A tryptophan on a strand near the start of the target chain stands out at a site otherwise built from helices. The target is a RelE/ParE family toxin from a type II toxin-antitoxin system of Flavobacterium, possibly a single domain of it, and the binder is a nanobody.

Target sequence: MEVIWTEKAEKTYSKNYEYLVENWSLTIAEKFDEEVLKTIDIISKNPHLGLYNRDFDFSSILVVKQITLFYTVVGGKILLLLFHDNRQKEVKDLF

Starting nanobody: QVQLQESGGGLVQAGGSLRLSCAASGSTSSINLMGWYRQAPGKEREFVAAIGRRGGASYADSVKGRFTISRDNAKNTVYLQMNSLKPEDTAVYYCAVKQPLKTRFNYWGQGTQVTVSS

The predicted pose of the binder on its target:
């Protein structure tokens, strides 16, 4: 299934990546990229594996313990919505 | 297709300073991280410093407090200010860039020699 990145997904990915580079290590940031790639591959093959929220019609899946990917399926394609830092604010406040 | 050009290497006395530059050209809009690695004769290439588009930087412990990485996004250029240089800093310094979602740095420069004499 084709995967499309929204502008918000790109910006939130970059924010989390650079946070890891600055506050943790390059090695941890590289592991995050590996987990992002694995997660995208998983949902591209099995889009229903994420936790579905019927109130807002999106799905979520952990990338790493601290970061959740939100996505939706539209027109037979996967639309990446955002990479959320689980320590910041609740998902309902973002939609 | 990113091309990298290092400059600013040379010979310097211990305790001295050098400033390395690396300009990126080609498909530069997708560069996530720019950084520096170094390789001394007979040793493996080691990480020195890296900086993201938003200014988030990481340093190797051996250079922390002596080296400063900075970046000019408009010029697609990364700089390494090297102060308090020691003979053990002698190496070929390589500029590197990482595109988003690459697991490693995926474009490399040809390197510039830095030699620190005692």
């Amino acid at each position: 299934m084709e995967v499309i990145w929204t502008e918000k997904a790109e910006k939130t990915y970059s924010k989390n990546y650079e946070y890891l580079v600055e506050n943790w290590s390059l090695t941890i940031a590289e592991k995050f990229d590996e987990e992002v790639l694995k997660t995208i591959d998983i949902i591209s093959k099995n889009p229903h594996l994420g936790l579905y929220n019927r109130d807002f019609d999106f799905s979520s899946i952990l990338v790493v313990k601290q970061i959740t990917l939100f996505y939706t399926v539209v027109g037979g394609k996967i639309l990446l919505l955002l990479f959320h830092d689980n320590r910041q604010k609740e998902v309902k406040d973002l939609f | 297709q990113v091309q990298l050009q290092e400059s600013g290497g040379g010979l310097v006395q211990a305790g001295g300073s050098l400033r390395l530059s690396c300009a990126a050209s080609g498909s530069t809009s997708s560069i996530n991280l720019m950084g520096w690695y170094r390789q001394a004769p007979g040793k493996e290439r080691e990480f020195v410093a890296a900086i993201g588009r938003r200014g988030g930087a990481s340093y190797a412990d051996s250079v922390k407090g002596r080296f400063t990485i900075s970046r000019d996004n408009a010029k697609n250029t990364v700089y390494l200010q090297m102060n308090s240089l020691k003979p053990e800093d002698t190496a070929v310094y390589y500029c590197a860039v990482k595109q988003p979602l690459k697991t490693r740095f995926n474009y490399w420069g040809q390197g510039t020699q830095v030699t620190v004499s005692s």

All structures here are computed, and every effect on binding is an estimate that no experiment has checked. Residues are numbered sequentially along each chain, not by an antibody scheme. Each design makes one replacement in the incumbent, the best design so far, and is compared with it. The first incumbent is the starting nanobody, which cannot be placed reliably on the target.

## Design 1: position 32

Q: How does the nanobody fare with tyrosine in place of Asn32, in CDR1?

A: The calculation disfavors it, so asparagine stays. A small amide gives way to a large aromatic ring, but neither version settles into a dependable pose, and no contact can be blamed.

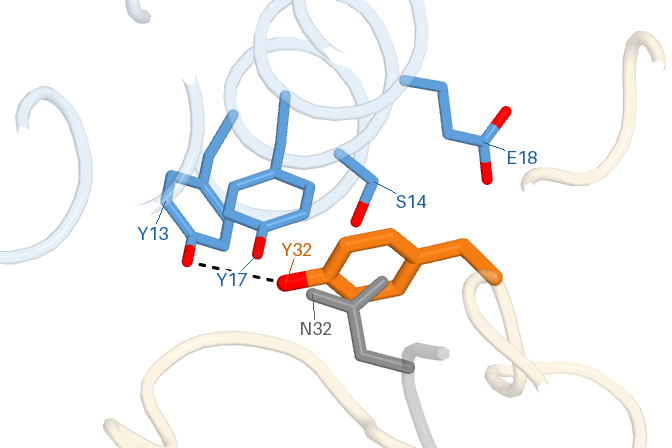
Tyrosine in place of the binder's Asn32, near target Tyr13, Ser14, Tyr17 and Glu18, with the old side chain gray, the new one orange and target residues blue. In every panel, a dashed line is a polar contact in that particular model; a bond that most other predictions lack is treated as absent in the text.

## Design 2: position 33

Q: What comes of methionine in place of the neighboring Leu33?

A: The calculation is essentially indifferent, and the incumbent stands. Both side chains are hydrophobic and similar in size, which may be why so little changes. The pose remains uncertain.

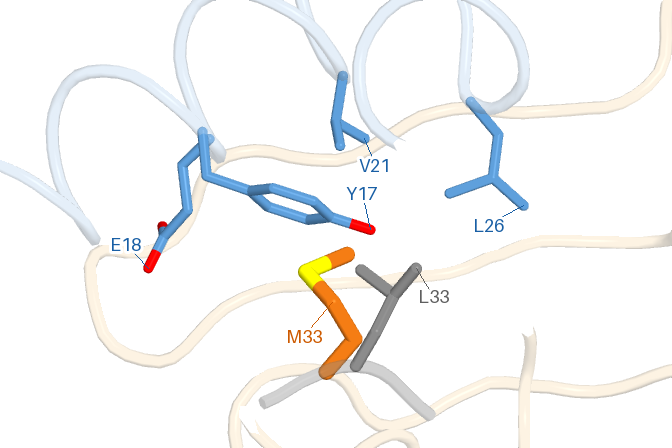
Methionine in place of the binder's Leu33, with target Tyr17, Glu18, Val21 and Leu26.

## Design 3: position 33

Q: And phenylalanine in place of Leu33?

A: This replacement is disfavored and dropped. A rigid ring may be harder to accommodate than leucine or methionine, though without a trustworthy pose that is a guess.

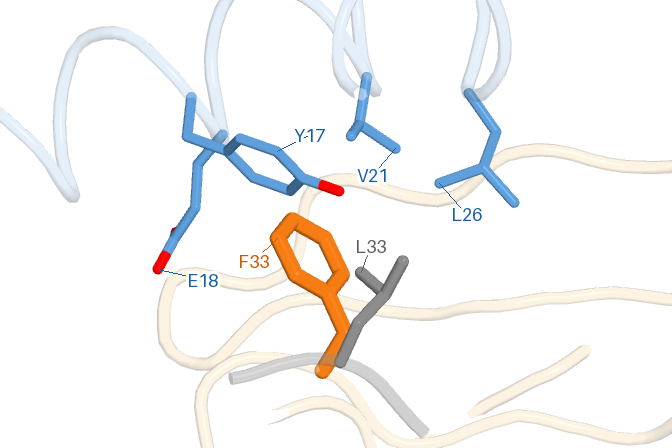
Phenylalanine in place of the binder's Leu33, with target Tyr17, Glu18, Val21 and Leu26.

## Design 4: position 52

Q: In CDR2, what does histidine in place of Gly52 do?

A: It is disfavored by the calculation, and glycine remains. Any side chain here takes up room and restricts the backbone, but the placement on the target is too uncertain to show whether either matters.

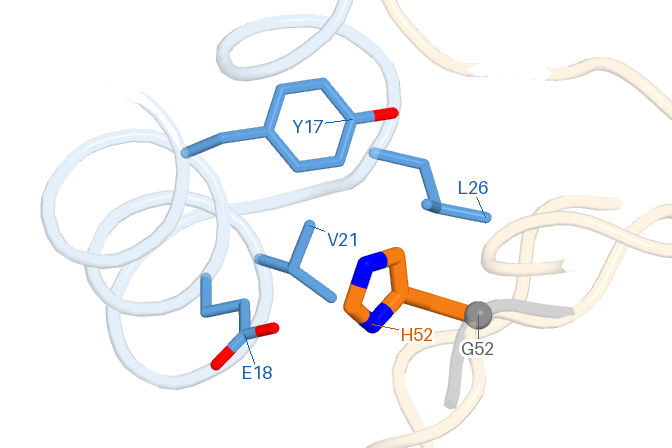
Histidine in place of the binder's Gly52, with the old binder laid onto the new pose beside target Tyr17, Glu18, Val21 and Leu26.

## Design 5: position 56

Q: How does threonine in place of Gly56, further along CDR2, compare?

A: The calculation favors the incumbent over it. Threonine branches close to the backbone and might hinder a turn that glycine allows. There are still no reliable contacts to test that idea against.

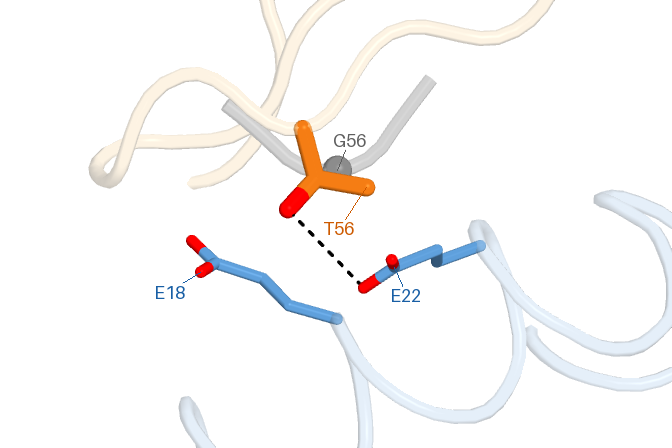
Threonine in place of the binder's Gly56, with target Glu18 and Glu22.

## Design 6: position 101

Q: What happens in CDR3 with tyrosine in place of Leu101?

A: Tyrosine is disfavored, so leucine is kept. The replacement adds bulk and a polar hydroxyl, but with both poses unresolved the cause is unknown.

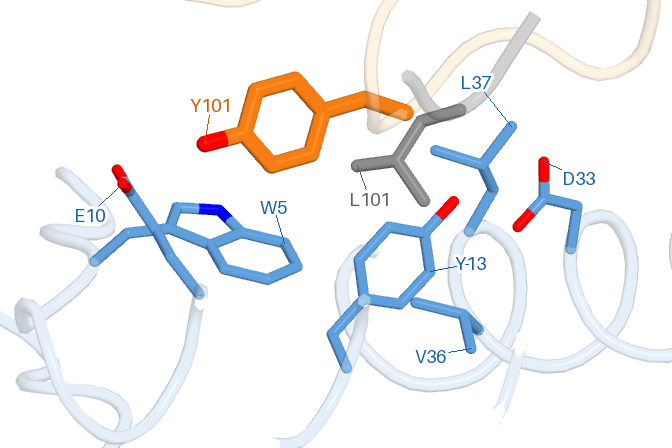
Tyrosine in place of the binder's Leu101, with target Trp5, Glu10, Tyr13, Asp33, Val36 and Leu37.

## Design 7: position 32

Q: What is the effect of glutamine in place of Asn32?

A: The calculation strongly favors this design, which becomes the incumbent. The nanobody now takes up a well-defined pose, in which its Gln32 hydrogen-bonds to target Tyr13 and lies against both Tyr13 and Tyr17.

Glutamine carries the same amide as asparagine on a chain one carbon longer. That extra reach plausibly delivers the amide to its partner, without the bulk of the tyrosine tried earlier.

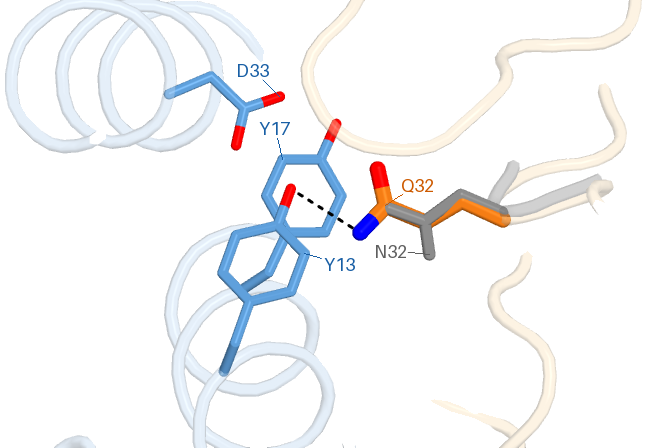
Glutamine in place of the binder's Asn32, with target Tyr13, Tyr17 and Asp33.

## Design 8: position 104

Q: Does lysine in place of Arg104, in CDR3, make a difference?

A: Yes, it is favored, and Lys104 is carried forward with Gln32. The arginine only grazes target Glu30, whereas the lysine rests against it and forms a salt bridge. Both are positively charged, so the gain probably comes from how well the slimmer lysine positions its charge.

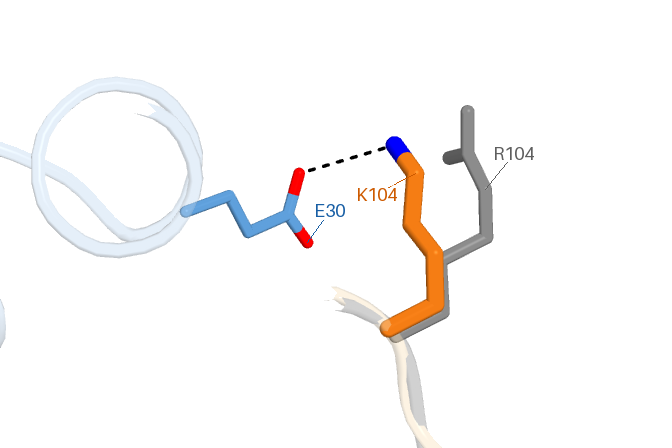
Lysine in place of the binder's Arg104, with target Glu30.

## Design 9: position 101

Q: How does the calculation treat serine in place of Leu101?

A: Serine is heavily disfavored and is not kept. In the incumbent, Leu101 nestles among target Trp5, Tyr13, Val36 and Leu37, and its backbone hydrogen-bonds to Tyr13. With serine, the model no longer finds a reliable pose.

Leucine appears to act as a hydrophobic anchor that small, polar serine cannot replace. Tyrosine also lost here, though before any pose was established, which hints that shape matters along with size.

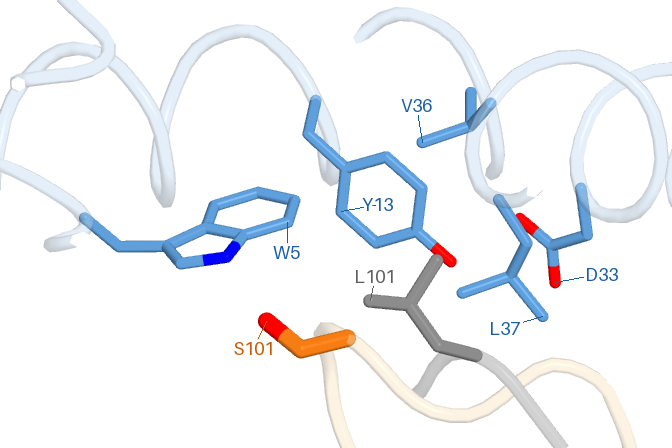
Serine in place of the binder's Leu101, with target Trp5, Tyr13, Asp33, Val36 and Leu37.

## Design 10: position 33

Q: What follows from asparagine in place of Leu33?

A: The design is disfavored by a wide margin, and leucine stays. Leu33 covers target Tyr17 and Val21, while the asparagine version has no settled pose. An amide is probably a poor partner for that nonpolar surface. Together with the methionine and phenylalanine results, this suggests a need for a medium-sized, nonaromatic hydrophobic side chain.

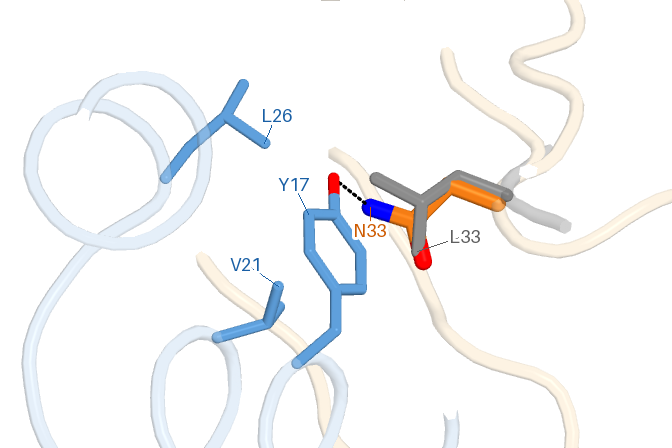
Asparagine in place of the binder's Leu33, with target Tyr17, Val21 and Leu26.

## Design 11: position 32

Q: Where does isoleucine in place of Gln32 leave the design?

A: It is strongly disfavored, so glutamine holds its place. Isoleucine presses against target Tyr13, Ser14 and Tyr17 but cannot make glutamine's hydrogen bond to Tyr13. Elsewhere, the binder's Pro100 gains contact with Tyr13, and its Thr103 loses contact with target Asp33.

The added packing seems not to make up for a well-placed polar group. Asparagine and tyrosine can also hydrogen-bond, so glutamine's particular length and flexibility probably count too.

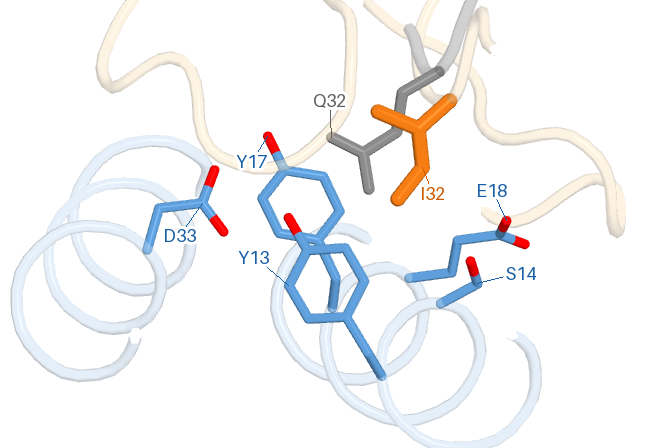
Isoleucine in place of the binder's Gln32, with target Tyr13, Ser14, Tyr17, Glu18 and Asp33.

## Design 12: position 58

Q: What about tryptophan in place of Ser58, in CDR2?

A: The calculation disfavors it sharply, and serine remains. Ser58 simply rests on target Val21. Tryptophan keeps that contact, reaches Glu22 and hydrogen-bonds to the Val21 backbone.

However, the binder's Leu33 comes away from Val21, and its Arg53 and Arg54 lose their backbone hydrogen bonds to target Glu18. The large ring apparently makes its own contacts by displacing more valuable ones.

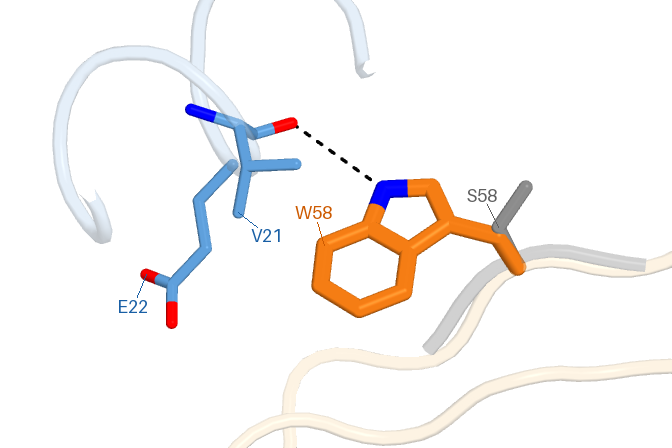
Tryptophan in place of the binder's Ser58, with the old binder laid onto the new pose beside target Val21 and Glu22.

## Design 13: position 53

Q: What does reversing a charge, with glutamate in place of Arg53, bring?

A: The reversal is favored, and Glu53 joins the incumbent. Position 53 makes the same backbone hydrogen bond to target Glu18 as before. The gains fall to its neighbors on the binder: Arg54 forms a salt bridge with Glu18, and the backbones of Gly55 and Gly56 hydrogen-bond to it.

Removing one of two adjacent positive charges may let the loop settle around Glu18, although the contacts do not reveal a direct role for the new side chain.

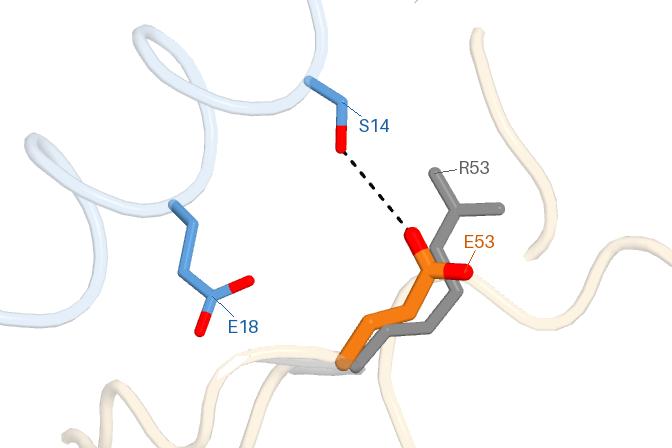
Glutamate in place of the binder's Arg53, with target Ser14 and Glu18.

## Design 14: position 103

Q: How does valine in place of Thr103, in CDR3, fare?

A: Valine is favored by the calculation and is carried forward. Threonine lies against target Asp33 and Glu34. Valine keeps both contacts, adds Glu30 and makes a backbone hydrogen bond to Asp33.

The two side chains are nearly the same shape, with a methyl replacing the hydroxyl. Even acidic residues have nonpolar carbons to pack against, and valine may sit on them more snugly, bringing its backbone into range.

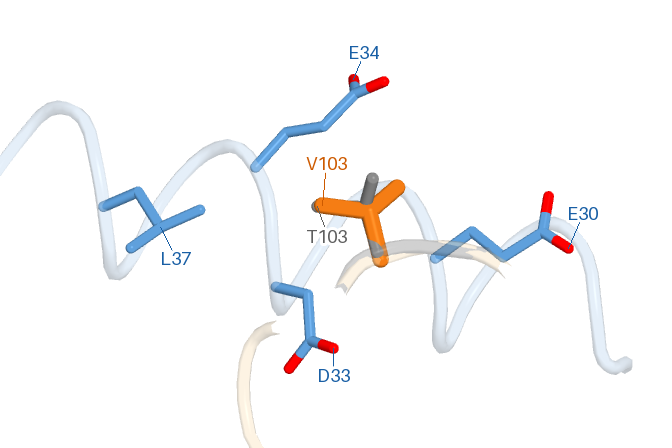
Valine in place of the binder's Thr103, with target Glu30, Asp33, Glu34 and Leu37.

## Design 15: position 52

Q: What is the result of asparagine in place of Gly52?

A: Asparagine is disfavored, leaving the incumbent unchanged. Glycine makes only glancing contact with target Glu18, while asparagine forms a hydrogen bond to Glu22. Yet the binder's Glu53 and Arg54 lose their backbone bonds to Glu18, and Arg54 also loses its hydrogen bond to target Ser14. The new side chain seems to shift the loop out of position.

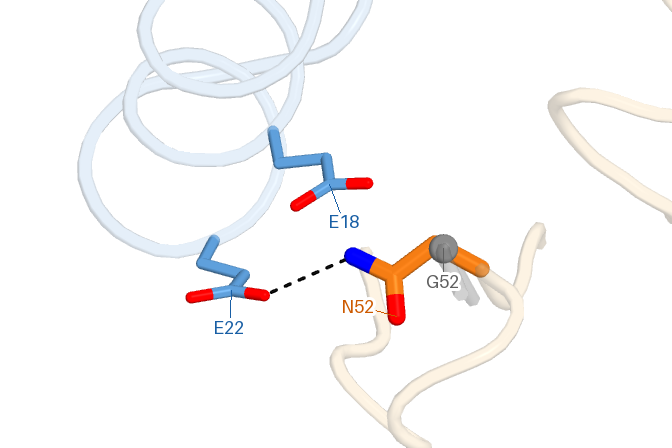
Asparagine in place of the binder's Gly52, with target Glu18 and Glu22.

## Design 16: position 52

Q: And tyrosine in place of Gly52?

A: This one is strongly disfavored, and glycine stays. The ring lies on target Glu18, but the binder's Glu53 loses its backbone bond to that residue, Arg54 loses its bond to target Ser14, and Gln32 no longer packs against target Tyr13. Histidine, asparagine and tyrosine all lose here, suggesting that glycine's value lies in the room or backbone freedom it gives the loop.

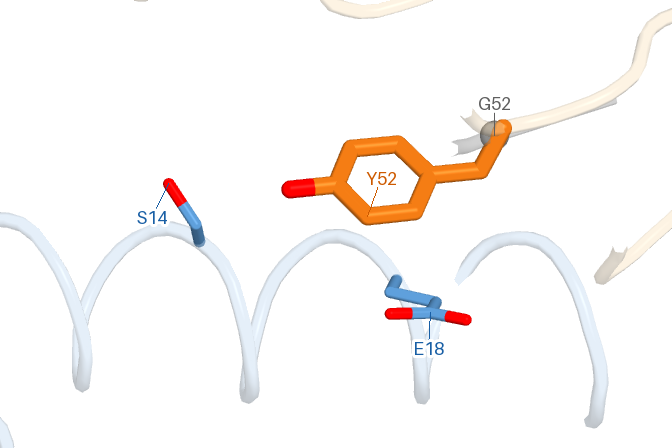
Tyrosine in place of the binder's Gly52, with target Ser14 and Glu18.

## What the target wants

The best design overall is design 14, which combines Gln32, Glu53, Val103 and Lys104. The calculation strongly favors it over the starting nanobody and predicts its interface with confidence.

Final nanobody: QVQLQESGGGLVQAGGSLRLSCAASGSTSSIQLMGWYRQAPGKEREFVAAIGERGGASYADSVKGRFTISRDNAKNTVYLQMNSLKPEDTAVYYCAVKQPLKVKFNYWGQGTQVTVSS

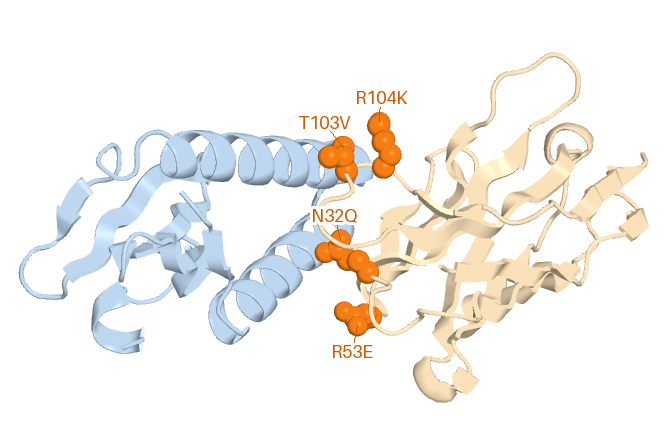
The whole final complex, with the target pale blue, the binder pale orange and the side chains that differ from the start as orange spheres.

In CDR1, the predictions favor glutamine at 32, hydrogen-bonding to target Tyr13, and a medium hydrophobic residue such as leucine at 33, covering target Tyr17 and Val21.

In CDR2, they favor a loop that offers the backbone of residues 53 to 56 to target Glu18, with glycine at 52, glutamate at 53 and a small residue at 58. The binder's Arg54 also reaches target Ser14 and Lys15, though its salt bridge to Glu18 is absent from the final model.

In CDR3, they favor leucine at 101 for the hydrophobic patch around target Trp5, valine at 103 against the acidic stretch, and lysine at 104 paired with target Glu30. The binder's Lys98 forms a salt bridge with target Asp33, and its Phe105 and framework Phe47 rest on target Leu26, but these three positions are never varied.

The predictions argue against small polar residues at 33 and 101, against giving up the glutamine at 32, and against added bulk at 52 or 58, where a new local contact comes at the cost of the loop's modeled hold on Glu18.